A helical minibinder against a chorismate mutase domain

The target is a chorismate mutase domain-containing protein from the Parcubacteria group.

Target sequence: MKTGKLNNLREKIDLLDAELLHVLAKRFAHVRDIRTIKKELGLAPLDTTRWQKVLETRLAEAEKLGLSPIFVKKMLELIHERSIEIEGH

Starting binder sequence: SRKERIKARIDELKKRLDRVDKRIPKLFAEARAEATKEVKRKLKRARAKWGRIQAIVDKLLDELDKLNN

Computed backbone of the complex, before any changes:
Amino acid sequence: MKTGKLNNLREKIDLLDAELLHVLAKRFAHVRDIRTIKKELGLAPLDTTRWQKVLETRLAEAEKLGLSPIFVKKMLELIHERSIEIEGH
Amino acid sequence: SRKERIKARIDELKKRLDRVDKRIPKLFAEARAEATKEVKRKLKRARAKWGRIQAIVDKLLDELDKLNN
Repeated sequence: MKTGKLNNLREKIDLLDAELLHVLAKRFAHVRDIRTIKKELGLAPLDTTRWQKVLETRLAEAEKLGLSPIFVKKMLELIHERSIEIEGH
Repeated sequence: SRKERIKARIDELKKRLDRVDKRIPKLFAEARAEATKEVKRKLKRARAKWGRIQAIVDKLLDELDKLNN
């Protein structure tokens, strides 16, 4: 049945989306841990030099995976912006 | 001290989180191979448990950060 194949592919995407969201939630949980450590050490929340290196490394990996560099850069910038908001909290 | 009690509670909850978090990638792999009703149910339950415990940790971290200010 044609719709059966479509439904199966949608289920696969739903599962991948669920896994992606869980990984992202874990990432932000780690950012909260970092925030606490930085406050205990009196360190500033933003490290621009580290951010530039992370961005360059992740874009190189994205290219190897065949992902659009424009899309990946925008995604990483959104994640970075949220991380800054959490660390400023 | 209050800070020490909060840190100890966070450490306890993180041990529980680690155990759940080790199961979740395995459940995702099982679901990718064969998404039975049982595997979907286990995955949903494990993700919910992780979220519930992590929410408590998040609140405790916020309280600790206030004490560090």

All structures and binding effects described here are computed, and none has been tested by experiment.

As for A31Q, L43Y and R47E, the binder is predicted to end up binding far worse. Originally A31 rests against the target's L15, L43 grazes that leucine, and R47 lies against the target's A18. The mutant cannot be placed reliably, perhaps because larger, more polar groups crowd this nonpolar patch. The starting design remains the running best.

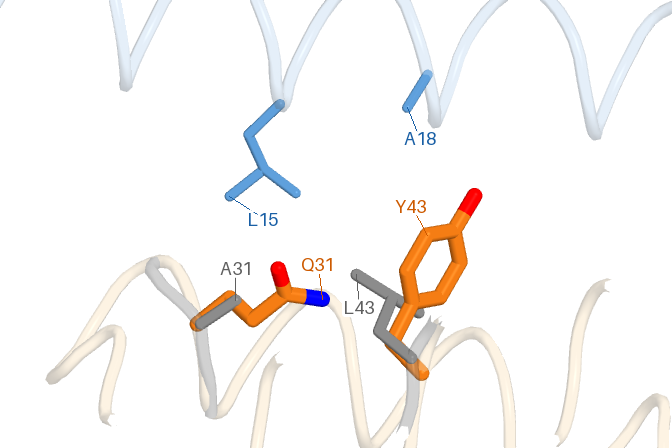
A31Q and L43Y beside the target's L15 and A18, with old side chains gray, new ones orange and target residues blue. Each close-up shows one of several predicted models, with close polar atoms joined by dashes; the description keeps to bonds found in a majority of the models.

Combining I24L, L43F and D58E is expected to impair binding severely. I24 leans on the target's H22, L43 skims its L15, and D58 forms a salt bridge with its R32. The mutations preserve hydrophobicity or charge, yet no dependable complex emerges, suggesting that shape and reach matter too.

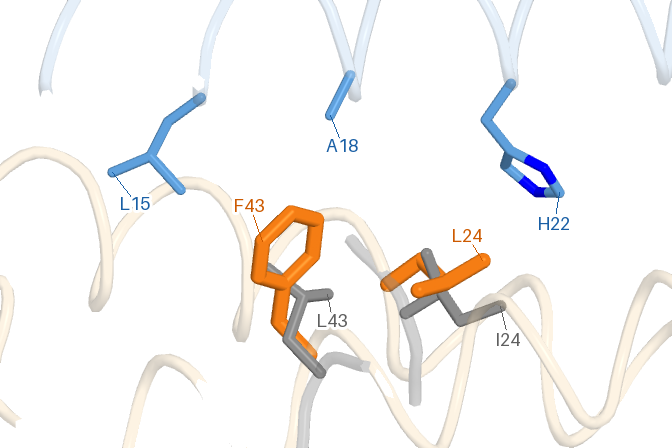
L43F and I24L with the target's L15, A18 and H22.

Once D21N, F28K and L61E are made, the binder is expected to grip the target far more loosely than the running best does. D21 gives up the charge that pairs with the target's K26. Charged groups also replace F28, which covers the target's L15, A18 and E19, and L61, which meets its R32 and T36. Any of these could explain why the binding mode becomes uncertain.

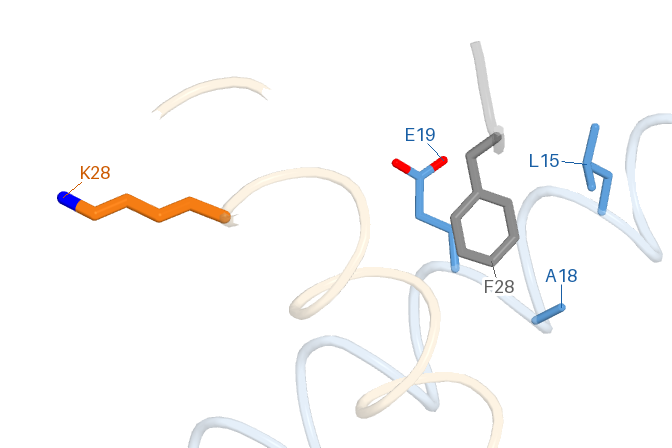
F28K, laid onto the earlier design's pose, with the target's L15, A18 and E19.

Applied to the running best, E12R with P25S is binding-neutral in the prediction. Neither position makes lasting contact with the target before or after, which plausibly explains the tolerance. The mutations are not kept.

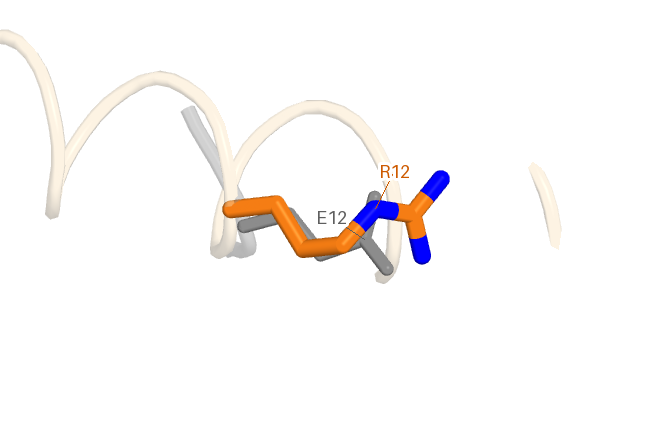
E12R, with no target residue close enough to be drawn.

With A31W and D62Q, the binder ends up with far worse predicted binding, and its position on the target is unresolved. Tryptophan may be too bulky where alanine meets the target's L15, while glutamine lacks the charge behind D62's salt bridge to the target's R35.

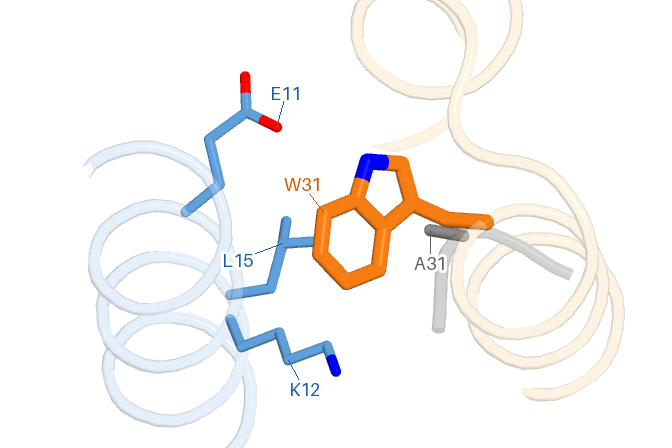
A31W with the target's E11, K12 and L15.

Together, F28I, R32S and Q54R are predicted to weaken binding greatly. The binder loses its aromatic ring over the target's L15 and A18, and the arginine that pairs with the target's E19. Position 54, which touches the target's A29, gains a positive charge near the target's R32. No trustworthy arrangement remains to separate these effects.

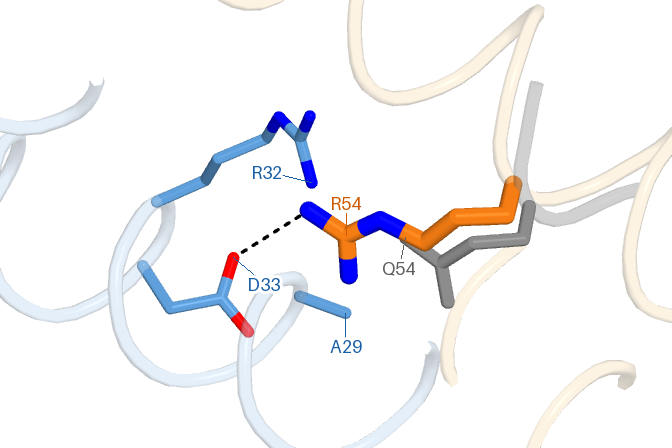
Q54R with the target's A29, R32 and D33.

After K14W and A31S, the binder is expected to hold the target much more loosely than the running best does, and it finds no well-defined placement. Tryptophan cannot replace K14's salt bridge to the target's D33. Serine is small, but brings a hydroxyl to the target's nonpolar L15.

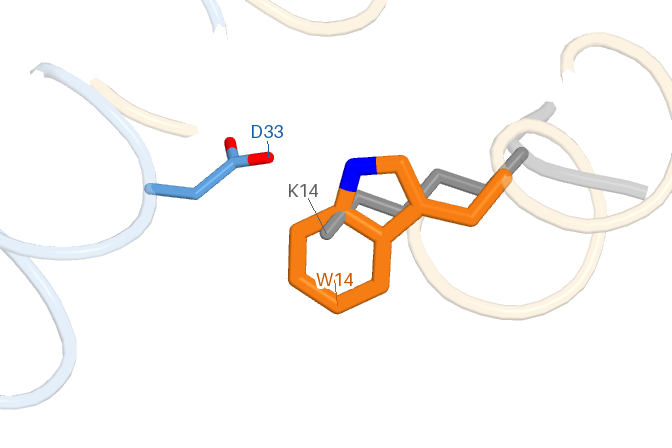
K14W with the target's D33.

Applied to the running best, K7E, K14E and E63K strongly disfavor predicted binding. E63 has no steady partner, but K7 and K14 pair with the target's E40 and D33. Reversing their charges sets acid against acid, a likely reason that no convincing complex forms.

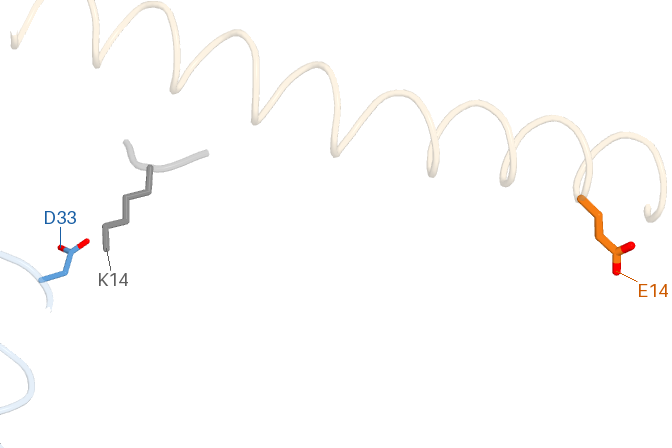
K14E, laid onto the earlier design's pose, with the target's D33.

As for I24V and L64M, the binder is computed to bind far worse, with no clear docking position. Valine shortens the side chain against the target's H22, and methionine offers a more flexible one to its T36. These contacts do not readily explain so large an effect.

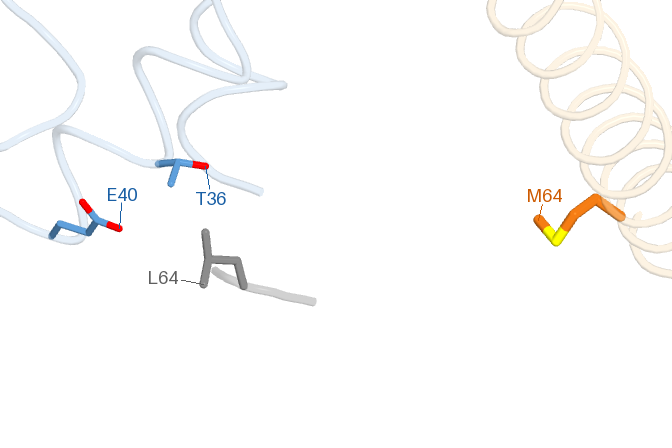
L64M, laid onto the earlier design's pose, with the target's T36 and E40.

The pair R47L and L61Q is predicted to improve binding greatly. Where R47 touches the target's A18, leucine instead settles against its H22. Where L61 lies against the target's R32 and T36, glutamine hydrogen-bonds to its D33. The binder's N68 also gains contact with the target's K39, while L64 leaves T36. A nonpolar group by the histidine ring and a neutral polar one among charges both seem apt, though neither is tested alone. This mutant becomes the running best.

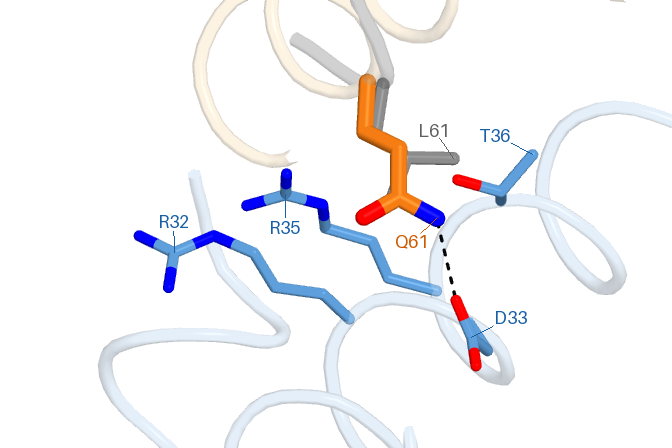
L61Q with the target's R32, D33, R35 and T36.

Once Q61D and D65Q are made, the modeled grip is far looser than that of the running best. D61 trades the hydrogen bond to the target's D33 for a salt bridge to its R35. Q65 keeps D65's hydrogen bond to the target's T36, but loses its bridge to R35 and its packing against T36 and K39. The binder's K7 and N68 also disengage from the target's E40 and K39. Relocating the acid apparently cannot replace this network.

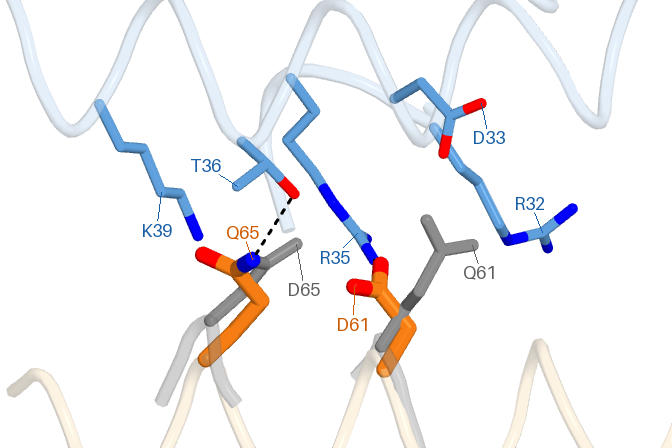
D65Q and Q61D with the target's R32, D33, R35, T36 and K39.

Applied to the running best, Q61K with D65F disfavors binding in the model. K61 forms a salt bridge to the target's D33, and F65 spreads across its R35, T36, K39 and H89 without aspartate's polar bonds. The binder's N69 gains a hydrogen bond to K39, but N68 loses that contact, and K7 and K14 lose their salt bridges. The new contacts seem not to repay these losses.

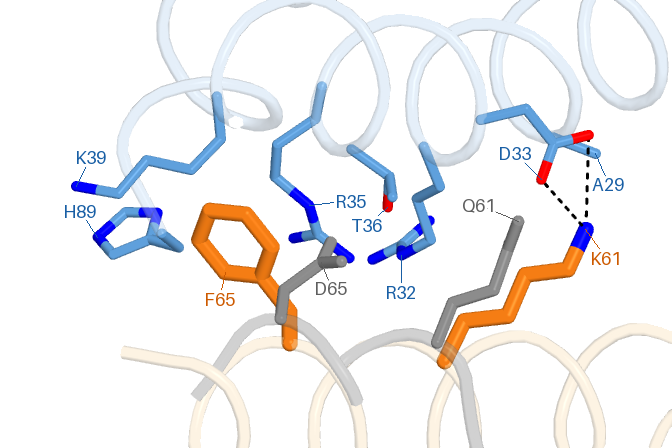
D65F and Q61K with target residues including R32, D33, R35, T36 and K39.

With K7R, A31G and D58N, the binder is expected to end up binding worse. R7 preserves the bridge to the target's E40, and the binder's F28 gains contact with its H22. However, glycine scarcely reaches the target's L15, and N58 touches the target's R32 without a salt bridge. Losing alanine's methyl group may cost both packing and helix stability.

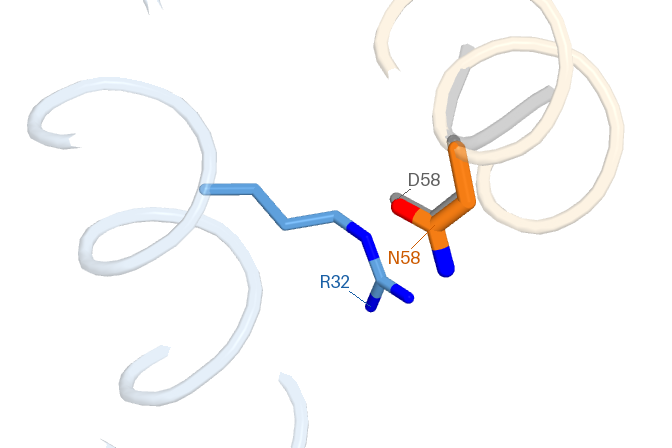
D58N with the target's R32.

The combination of I6L, D58N and N68L makes little difference to predicted binding. Position 6 stays out of contact, and L68 meets the target's K39 and E40 as asparagine does. N58 again lacks the bridge to the target's R32, but Q61 gains contacts with the target's R32 and T36, and D65 a backbone hydrogen bond with its K39. Gains may offset the loss, and the running best is unchanged.

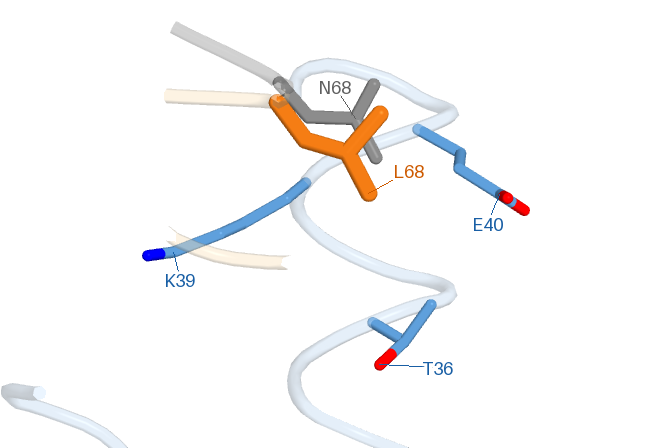
N68L with the target's T36, K39 and E40.

Once K7R, A35L and N68L are made, the binder is predicted to grip the target more tightly than the running best does. R7 retains the bridge to the target's E40, and L68 lies along its K39 and E40. L35, in the binder's loop, reaches the target's E11, with which alanine has no steady contact. D65 adds packing against the target's R35 and a backbone hydrogen bond with its K39, while the binder's R32 leaves the target's L15. The leucines plausibly cover the hydrocarbon stems of charged side chains, though no mutation earns sole credit. All three are carried forward.

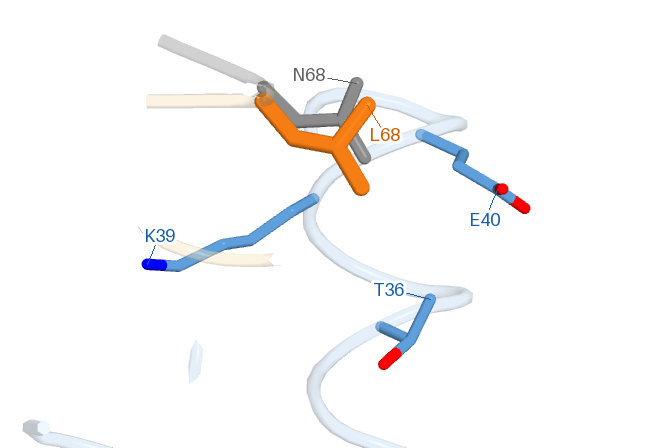
N68L with the target's T36, K39 and E40.

Applied to the running best, I24T with D62T sharply disfavors computed binding, leaving the complex ill-defined. Threonine is smaller and more polar than the isoleucine against the target's H22. It also cannot reproduce D62's salt bridges to the target's R32 and R35.

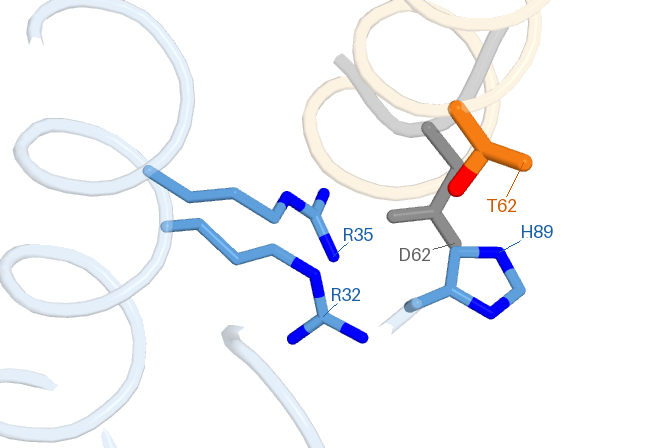
D62T, laid onto the earlier design's pose, with the target's R32, R35 and H89.

As for K44D, D58N and K66E, the binder ends up binding far worse in the prediction. Position 44 has no steady contact either way, and E66 hydrogen-bonds to the target's H89, which lysine only brushes. N58 forfeits the bridge to the target's R32, and the binder's K40 loses its bridge to the target's E11. Since D58N also appears in a neutral mutant, the accompanying charge reversals may contribute.

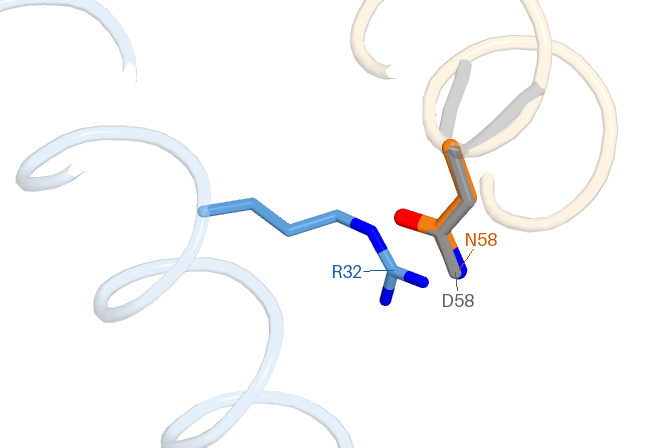
D58N with the target's R32.

The best design overall carries K7R, A35L, R47L, L61Q and N68L. It has a confidently modeled interface and is predicted to bind far better than the start.

Final binder sequence: SRKERIRARIDELKKRLDRVDKRIPKLFAEARAELTKEVKRKLKRALAKWGRIQAIVDKLQDELDKLLN

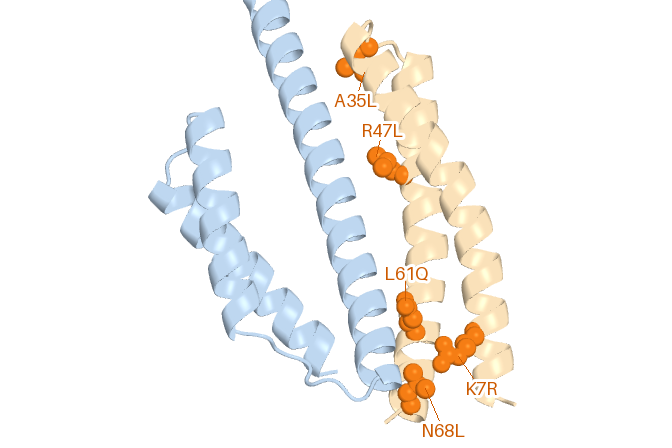
The final complex, with the target pale blue, the binder pale orange and side chains that differ from the start as orange spheres.

The predictions favor a binder that covers the target's L15, A18, H22 and A25 with closely fitted nonpolar side chains: I24, F28, A31, L47 and W50. Around them, they favor complementary charges, with binder bases at 7, 14, 32 and 40 facing the target's E40, D33, E19 and E11. Binder acids belong at 21, opposite the target's K26, and at 58, 62 and 65, opposite its R32 and R35. The preferred design also has a neutral glutamine at 61 by the target's D33, and leucines at 35 and 68 against its E11 and K39.

Because the mutations come in groups, individual preferences remain inferences. The predictions argue against replacing I24, F28 or A31, putting a charge at 61, reversing the charges at 7 and 14, or removing the acids at 62 and 65.